# Recognizing a helical surface on a DinB family protein

A surface that mixes hydrophobic side chains with charged and polar groups poses a problem of balance. A binder gains by covering the nonpolar parts, but pays for any polar group that it strips of water and leaves without a partner. The target here, a DinB family protein from a Planctomycetota bacterium, spreads such a surface over several helices and nearby loops. Facing it is a minibinder of 71 residues with two helices at the interface.

Target sequence: MNHPQSAKATDLPEGRLAIDWERTDGVVVYSLTAHALAAMDRHKWIESQKAGQDLGDAVVSDWLERFWKGWTRSKLMEHFYGWRCWGAFDEHDFGLLNRSSVEHHVHHDVLEQVATILAEGGENLDVINWALSTELPLDEILWLLDRIDINAKRHRLLTDHIRLFIERA

Starting binder sequence: MKNYTPSEREEVAARFLEKEDRKQPYYEQLDEVEDIAFSVALNPKKYSREERKEIYSDLLELAEILLELAQ

Predicted starting complex, target first:
Amino acid sequence: MNHPQSAKATDLPEGRLAIDWERTDGVVVYSLTAHALAAMDRHKWIESQKAGQDLGDAVVSDWLERFWKGWTRSKLMEHFYGWRCWGAFDEHDFGLLNRSSVEHHVHHDVLEQVATILAEGGENLDVINWALSTELPLDEILWLLDRIDINAKRHRLLTDHIRLFIERA
Amino acid sequence: MKNYTPSEREEVAARFLEKEDRKQPYYEQLDEVEDIAFSVALNPKKYSREERKEIYSDLLELAEILLELAQ
Repeated sequence: MNHPQSAKATDLPEGRLAIDWERTDGVVVYSLTAHALAAMDRHKWIESQKAGQDLGDAVVSDWLERFWKGWTRSKLMEHFYGWRCWGAFDEHDFGLLNRSSVEHHVHHDVLEQVATILAEGGENLDVINWALSTELPLDEILWLLDRIDINAKRHRLLTDHIRLFIERA
Repeated sequence: MKNYTPSEREEVAARFLEKEDRKQPYYEQLDEVEDIAFSVALNPKKYSREERKEIYSDLLELAEILLELAQ
């Protein structure tokens, strides 16, 4: 209801998703789309050199199939850590992991282990299996998984994924 | 910090996973949307450029609906 991203992309500031820009407080907001397109162009260049010819949409699809999930997971973790602000992600999630330690008193060991598992491509089940093998506070672990909400965050990028196909078509 | 027995820890963890599982049907449909988009992109002989763009536009609208339903 207060998050108008569901029905129309026009509810977002249009220019902010197309290019990197700087907020008035000095934080640089990186365009996920622009950087993904640049990564695809580098991959296309590399694969076209190997093939001796310009490869088209197949290289875009190859990059997306092979690298998109890992690449976006990496950028999402940068955002959660407060290292780089990516405009495609929720503004309120920028620095989430730092705030979890300071404001919500999540123990450092919990934070570090959960974040490491997720950054390496783990899923909620992987974190839960680890949690059941340790004495660390389960309440903090589950709270953190709920706040991160990795599956929802991953699937919310599907619209950017499809837009990349539109741009390269 | 709550003190759970090992059995209670397993039960609390299972309840968390059940809540996540309620969203799973929508996430599965979103995975299918993505698979269709890949299939269209990987078969350029099957679709004209204009047809691909129309299909991608329709998939985008569907994905936005599914994301809303998964909330």

All structures and all changes in binding described here come from computation, not measurement. Each trial mutates the current lead, meaning the best binder so far, and is compared with it.

## Trial 1: D31N and L67V

It seems from the prediction that D31N and L67V together are inconsequential for binding. Binder Asp31 hydrogen-bonds to target His155, whereas Asn31 bonds to Arg154. Shortening binder Leu67 to valine gives up contact with target His155 and Arg156. That contact appears dispensable, although gains elsewhere may offset its loss. The starting design remains the current lead.

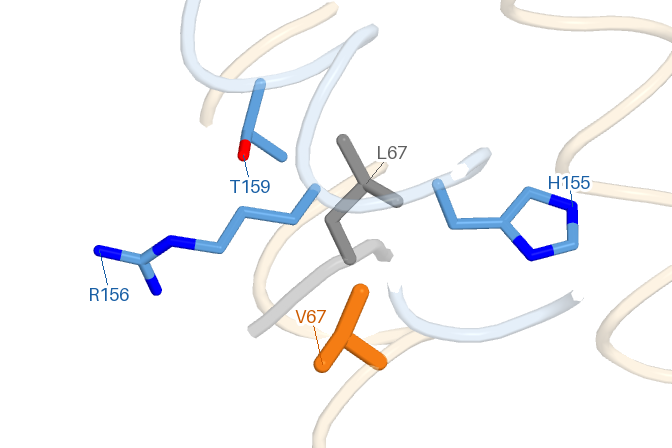
L67V beside target His155, Arg156 and Thr159, with the old side chain in gray, the new one in orange and target residues in blue. Here and below, any dashes link polar atoms that lie close in one sampled model; the text counts only contacts that most of the models share.

## Trial 2: K2G

Per the model, binding after K2G moves neither up nor down. Binder Lys2 rests against target Asp139 and hydrogen-bonds to it through the backbone, while glycine makes no lasting contact. This loop near the chain's end probably contributes little, and the mutation is not kept.

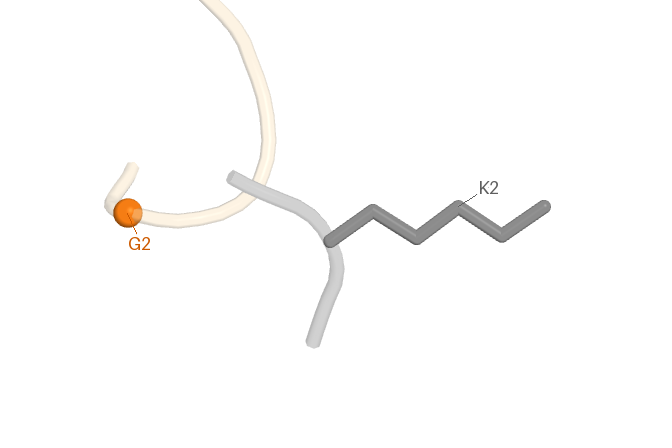
K2G, with the old binder laid onto the new pose and no target residue near enough to draw.

## Trial 3: L30V

For the L30V variant, the computed verdict is that binding is destabilized. Binder Leu30 reaches target His155 and Leu158, but valine reaches only His155. The pose shifts, and binder Val33 also parts from Leu158. Valine's shorter reach and poorer helix propensity may both contribute. Leucine stays.

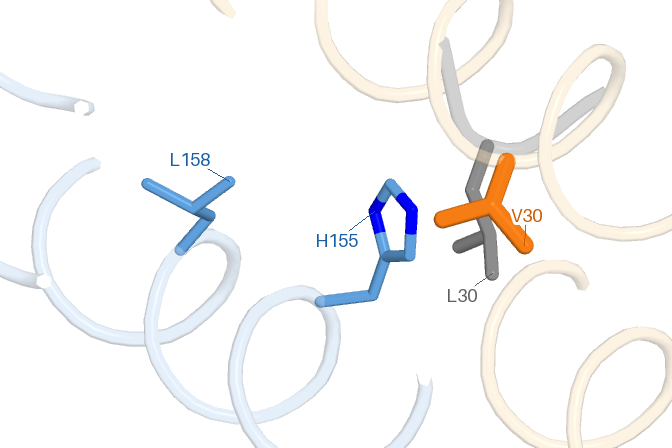
L30V with target His155 and Leu158.

## Trial 4: Y56L

Predicted engagement of the target by the Y56L variant intensifies. Tyr56, on the binder's second helix, lies against target Phe165 and Ile166. Leucine keeps both and adds Ile162, which suggests that a branched aliphatic group fits this nonpolar patch better than a flat phenol. Elsewhere, binder Glu34 moves its hydrogen bond from target His161 to Trp68. The variant becomes the current lead.

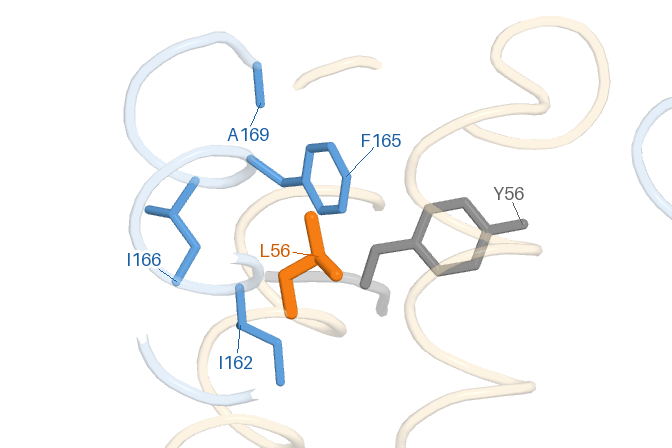
Y56L among target Ile162, Phe165, Ile166 and Ala169.

## Trial 5: F16Y and E20Q

Should the binder carry F16Y and E20Q, its affinity is expected to hold steady. On the first helix, Tyr16 preserves phenylalanine's contacts with target Ile128, Leu142, Leu145 and Asp146, and adds a hydrogen bond to Asp146. Gln20 bonds to target Asn124 just as Glu20 does. The added bond may only repay the cost of removing water from its partners. Neither mutation is kept.

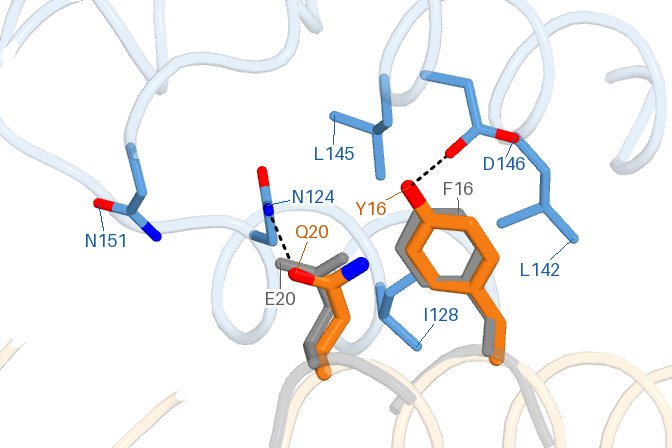
F16Y and E20Q with target Asn124, Ile128, Leu142, Leu145 and Asp146.

## Trial 6: Y27F

Placed in the current lead, Y27F seems to make no difference to modelled binding. Either ring lies against target Asn151, Ala152 and His155, and Phe27 also makes a backbone hydrogen bond to His155. The tyrosine hydroxyl therefore appears unnecessary. The lead is unchanged.

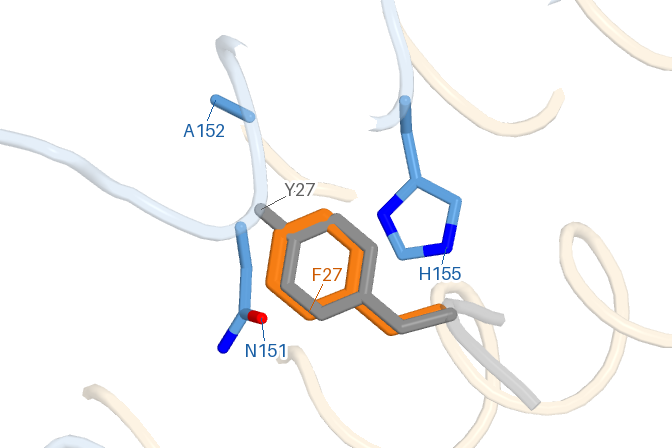
Y27F against target Asn151, Ala152 and His155.

## Trial 7: L17R

After L17R, computed binding stays level with that of the current lead. Binder Leu17 touches target Leu125 and Ile128. Arginine keeps Leu125, loses Ile128 and hydrogen-bonds to Asn129, plausibly an even exchange of nonpolar for polar contact. The mutation is set aside.

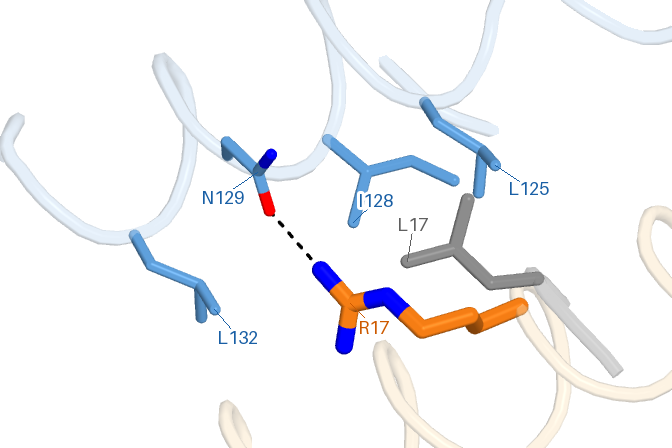
L17R near target Leu125, Ile128, Asn129 and Leu132.

## Trial 8: A41Y and N43Q

The pairing of A41Y and N43Q is predicted to stabilize binding. Binder Ala41 meets only target Phe165, whereas tyrosine also extends to Arg168. In the adjoining binder loop, Asn43 merely grazes target Asp57, while the longer glutamine hydrogen-bonds to Ser61. Greater reach may help at either position, but their contributions cannot be separated. Both mutations join Y56L in the current lead.

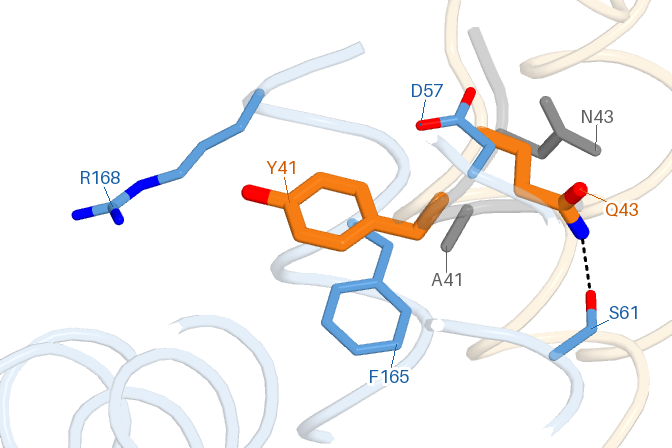
A41Y and N43Q with target Asp57, Ser61, Phe165 and Arg168.

## Trial 9: D35H

With D35H, modelled engagement of the target strengthens. Binder Asp35 has no persistent partner on the target. Histidine hydrogen-bonds to the backbone of target Leu64 and leans against Trp68, as suits a ring that is both polar and aromatic. These gains apparently outweigh losses that include the salt bridge from binder Asp31 to target Lys69. D35H is carried forward.

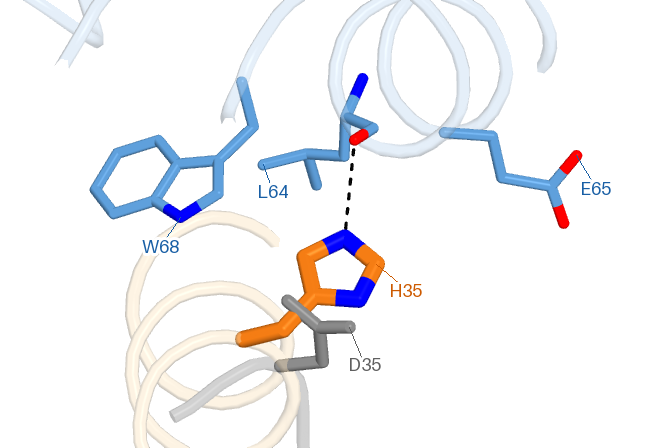
D35H beside target Leu64, Glu65 and Trp68.

## Trial 10: K53F

Should the binder carry K53F, its affinity is predicted to fall sharply. Lys53, on the second helix, touches the target's terminal Ala169. Phenylalanine keeps that contact and adds Ile166, so the local contacts do not explain the fall. Farther away, binder His35 loses its hold on target Leu64 and Trp68, suggesting that the bulky ring disturbs how the binder sits. Lysine stays.

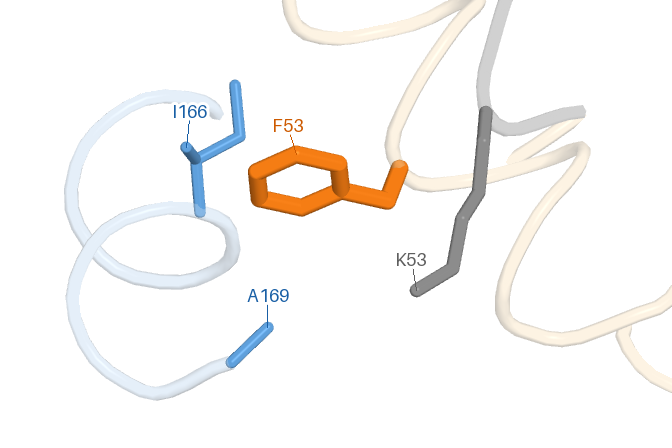
K53F with target Ile166 and Ala169.

## Trial 11: V12A

It seems that V12A is of little consequence for predicted binding. Binder Val12 sits against target Leu138, while alanine only brushes Leu138 and Leu142. This small hydrophobic contact probably bears little of the load. The current lead retains valine.

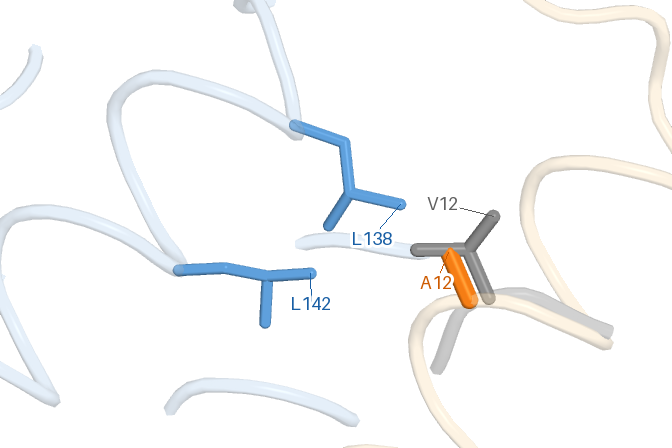
V12A near target Leu138 and Leu142.

## Trial 12: F16M

Per the model, binding after F16M moves downward. Methionine retains target Ile128 and Leu142 but misses Leu145 and Asp146, and binder His35 again loses its hydrogen bond and ring contact. Since tyrosine is tolerated here in trial 5, a broad aromatic ring likely covers this patch better than a flexible chain. Phe16 stays.

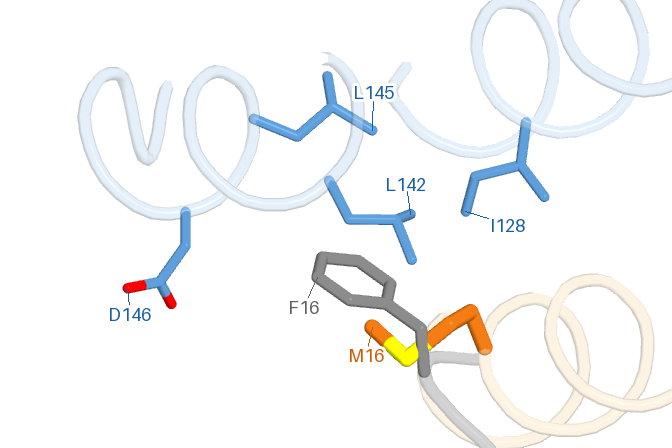
F16M among target Ile128, Leu142, Leu145 and Asp146.

## Trial 13: H35L

For H35L, the computed verdict is weaker binding. Leucine touches target Leu64, but its side chain cannot hydrogen-bond to that backbone, and the contact with Trp68 disappears. Together with trial 9, this suggests that histidine offers something that neither a carboxylate nor plain hydrophobic bulk supplies. The lead keeps His35.

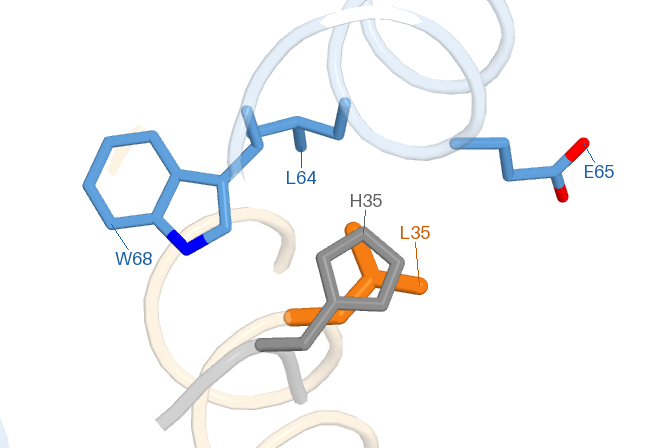
H35L beside target Leu64, Glu65 and Trp68.

## Trial 14: F38V

Predicted engagement by the F38V variant wanes greatly. Binder Phe38 spans target Leu32, Thr33, Trp68, His161 and Phe165, bridging segments far apart in sequence. Valine reaches only Leu64 and Trp68, and binder His35 loses its contacts too. The large ring appears to be a central anchor, and it is retained.

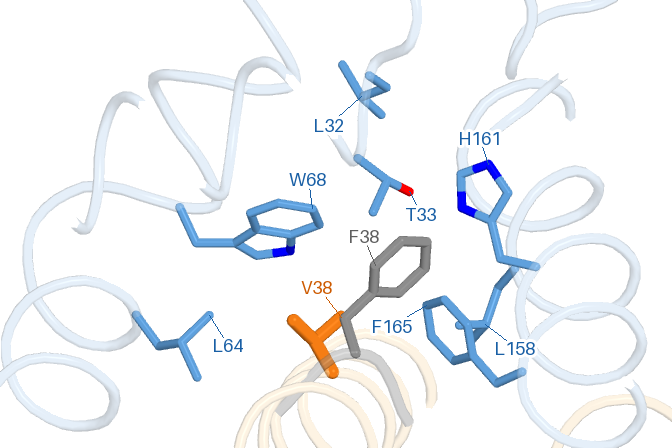
F38V amid target Leu32, Thr33, Leu64, Trp68, His161 and Phe165.

## Trial 15: E64A

If the binder carries E64A, its computed affinity holds steady. Binder Glu64 forms a salt bridge with target Arg163, whereas alanine makes only glancing contact with Thr159. The ion pair may be worth little because water solvates both charges well when they are apart. The current lead stands.

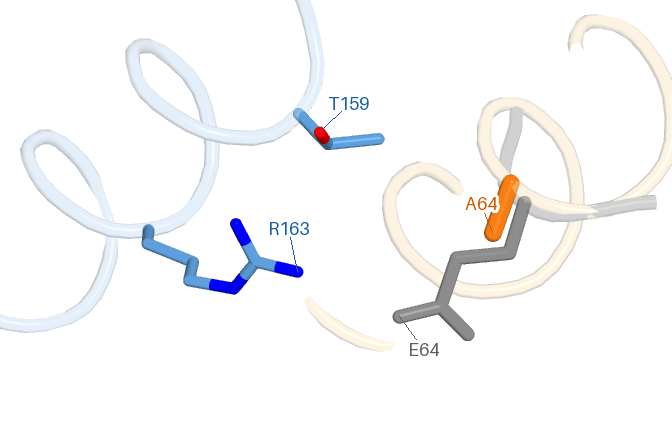
E64A near target Thr159 and Arg163.

## Trial 16: Y41V and L60Q

Together, Y41V and L60Q seem highly unfavorable to predicted binding. In the current lead, Tyr41 touches target Thr33 and Phe165, and valine keeps only Phe165. Binder Leu60 lies across target Thr159, Ile162, Arg163 and Ile166, and glutamine keeps only the isoleucines. Binder His35 also loses its hold on target Leu64 and Trp68. The missing ring, a polar amide on a nonpolar patch, or both may be responsible. Neither mutation is kept.

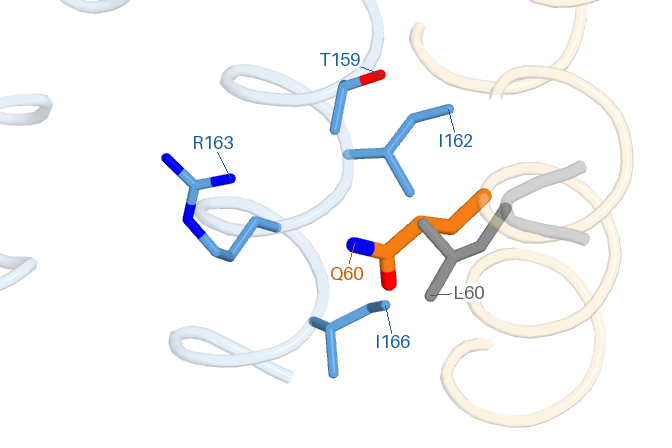
L60Q against target Thr159, Ile162, Arg163 and Ile166.

## The resulting design

The best design is the lead established in trial 9, which carries D35H, A41Y, N43Q and Y56L. It is predicted to bind far better than the starting design, and its interface is modelled with confidence.

Final binder sequence: MKNYTPSEREEVAARFLEKEDRKQPYYEQLDEVEHIAFSVYLQPKKYSREERKEILSDLLELAEILLELAQ

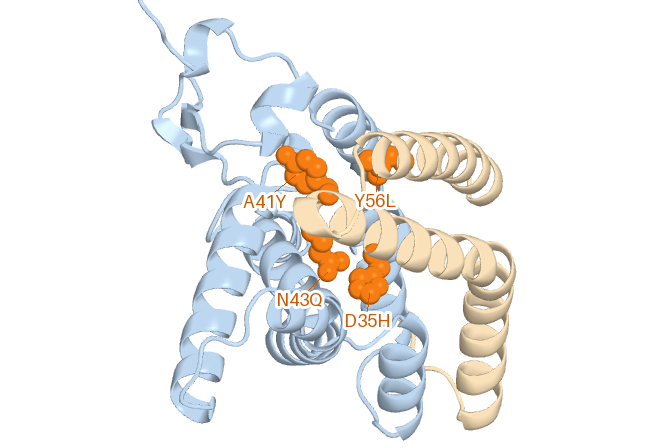
The whole final complex, with the target in pale blue, the binder in pale orange and the side chains that differ from the start as orange spheres.

## What this target wants from a binder

The predictions favor aromatic anchors on the binder's first helix: Phe38 among target Leu32, Trp68 and Phe165, and a ring at position 16 over target Ile128, Leu142 and Leu145. They favor leucine at binder position 30, near target His155, and at position 56, against target Ile162, Phe165 and Ile166. At binder position 35 they favor histidine, which both bonds to the target's Leu64 backbone and meets Trp68. Binder Tyr41, Gln43 and Leu60 also belong to the preferred pattern, although the evidence for each comes from paired mutations.

Binder positions 2, 12, 17, 27 and 64 tolerate the substitutions tried, and a hydrogen bond or salt bridge does not by itself ensure better predicted binding. The changes to avoid are replacing the anchor rings with smaller or more flexible side chains, shortening Leu30, exchanging His35 for leucine, placing phenylalanine at 53, and combining Val41 with Gln60. Once His35 is in the lead, every variant predicted to bind worse loses that position's backbone bond and Trp68 contact, even when the mutation lies far away, so each mutation is best judged across the whole interface.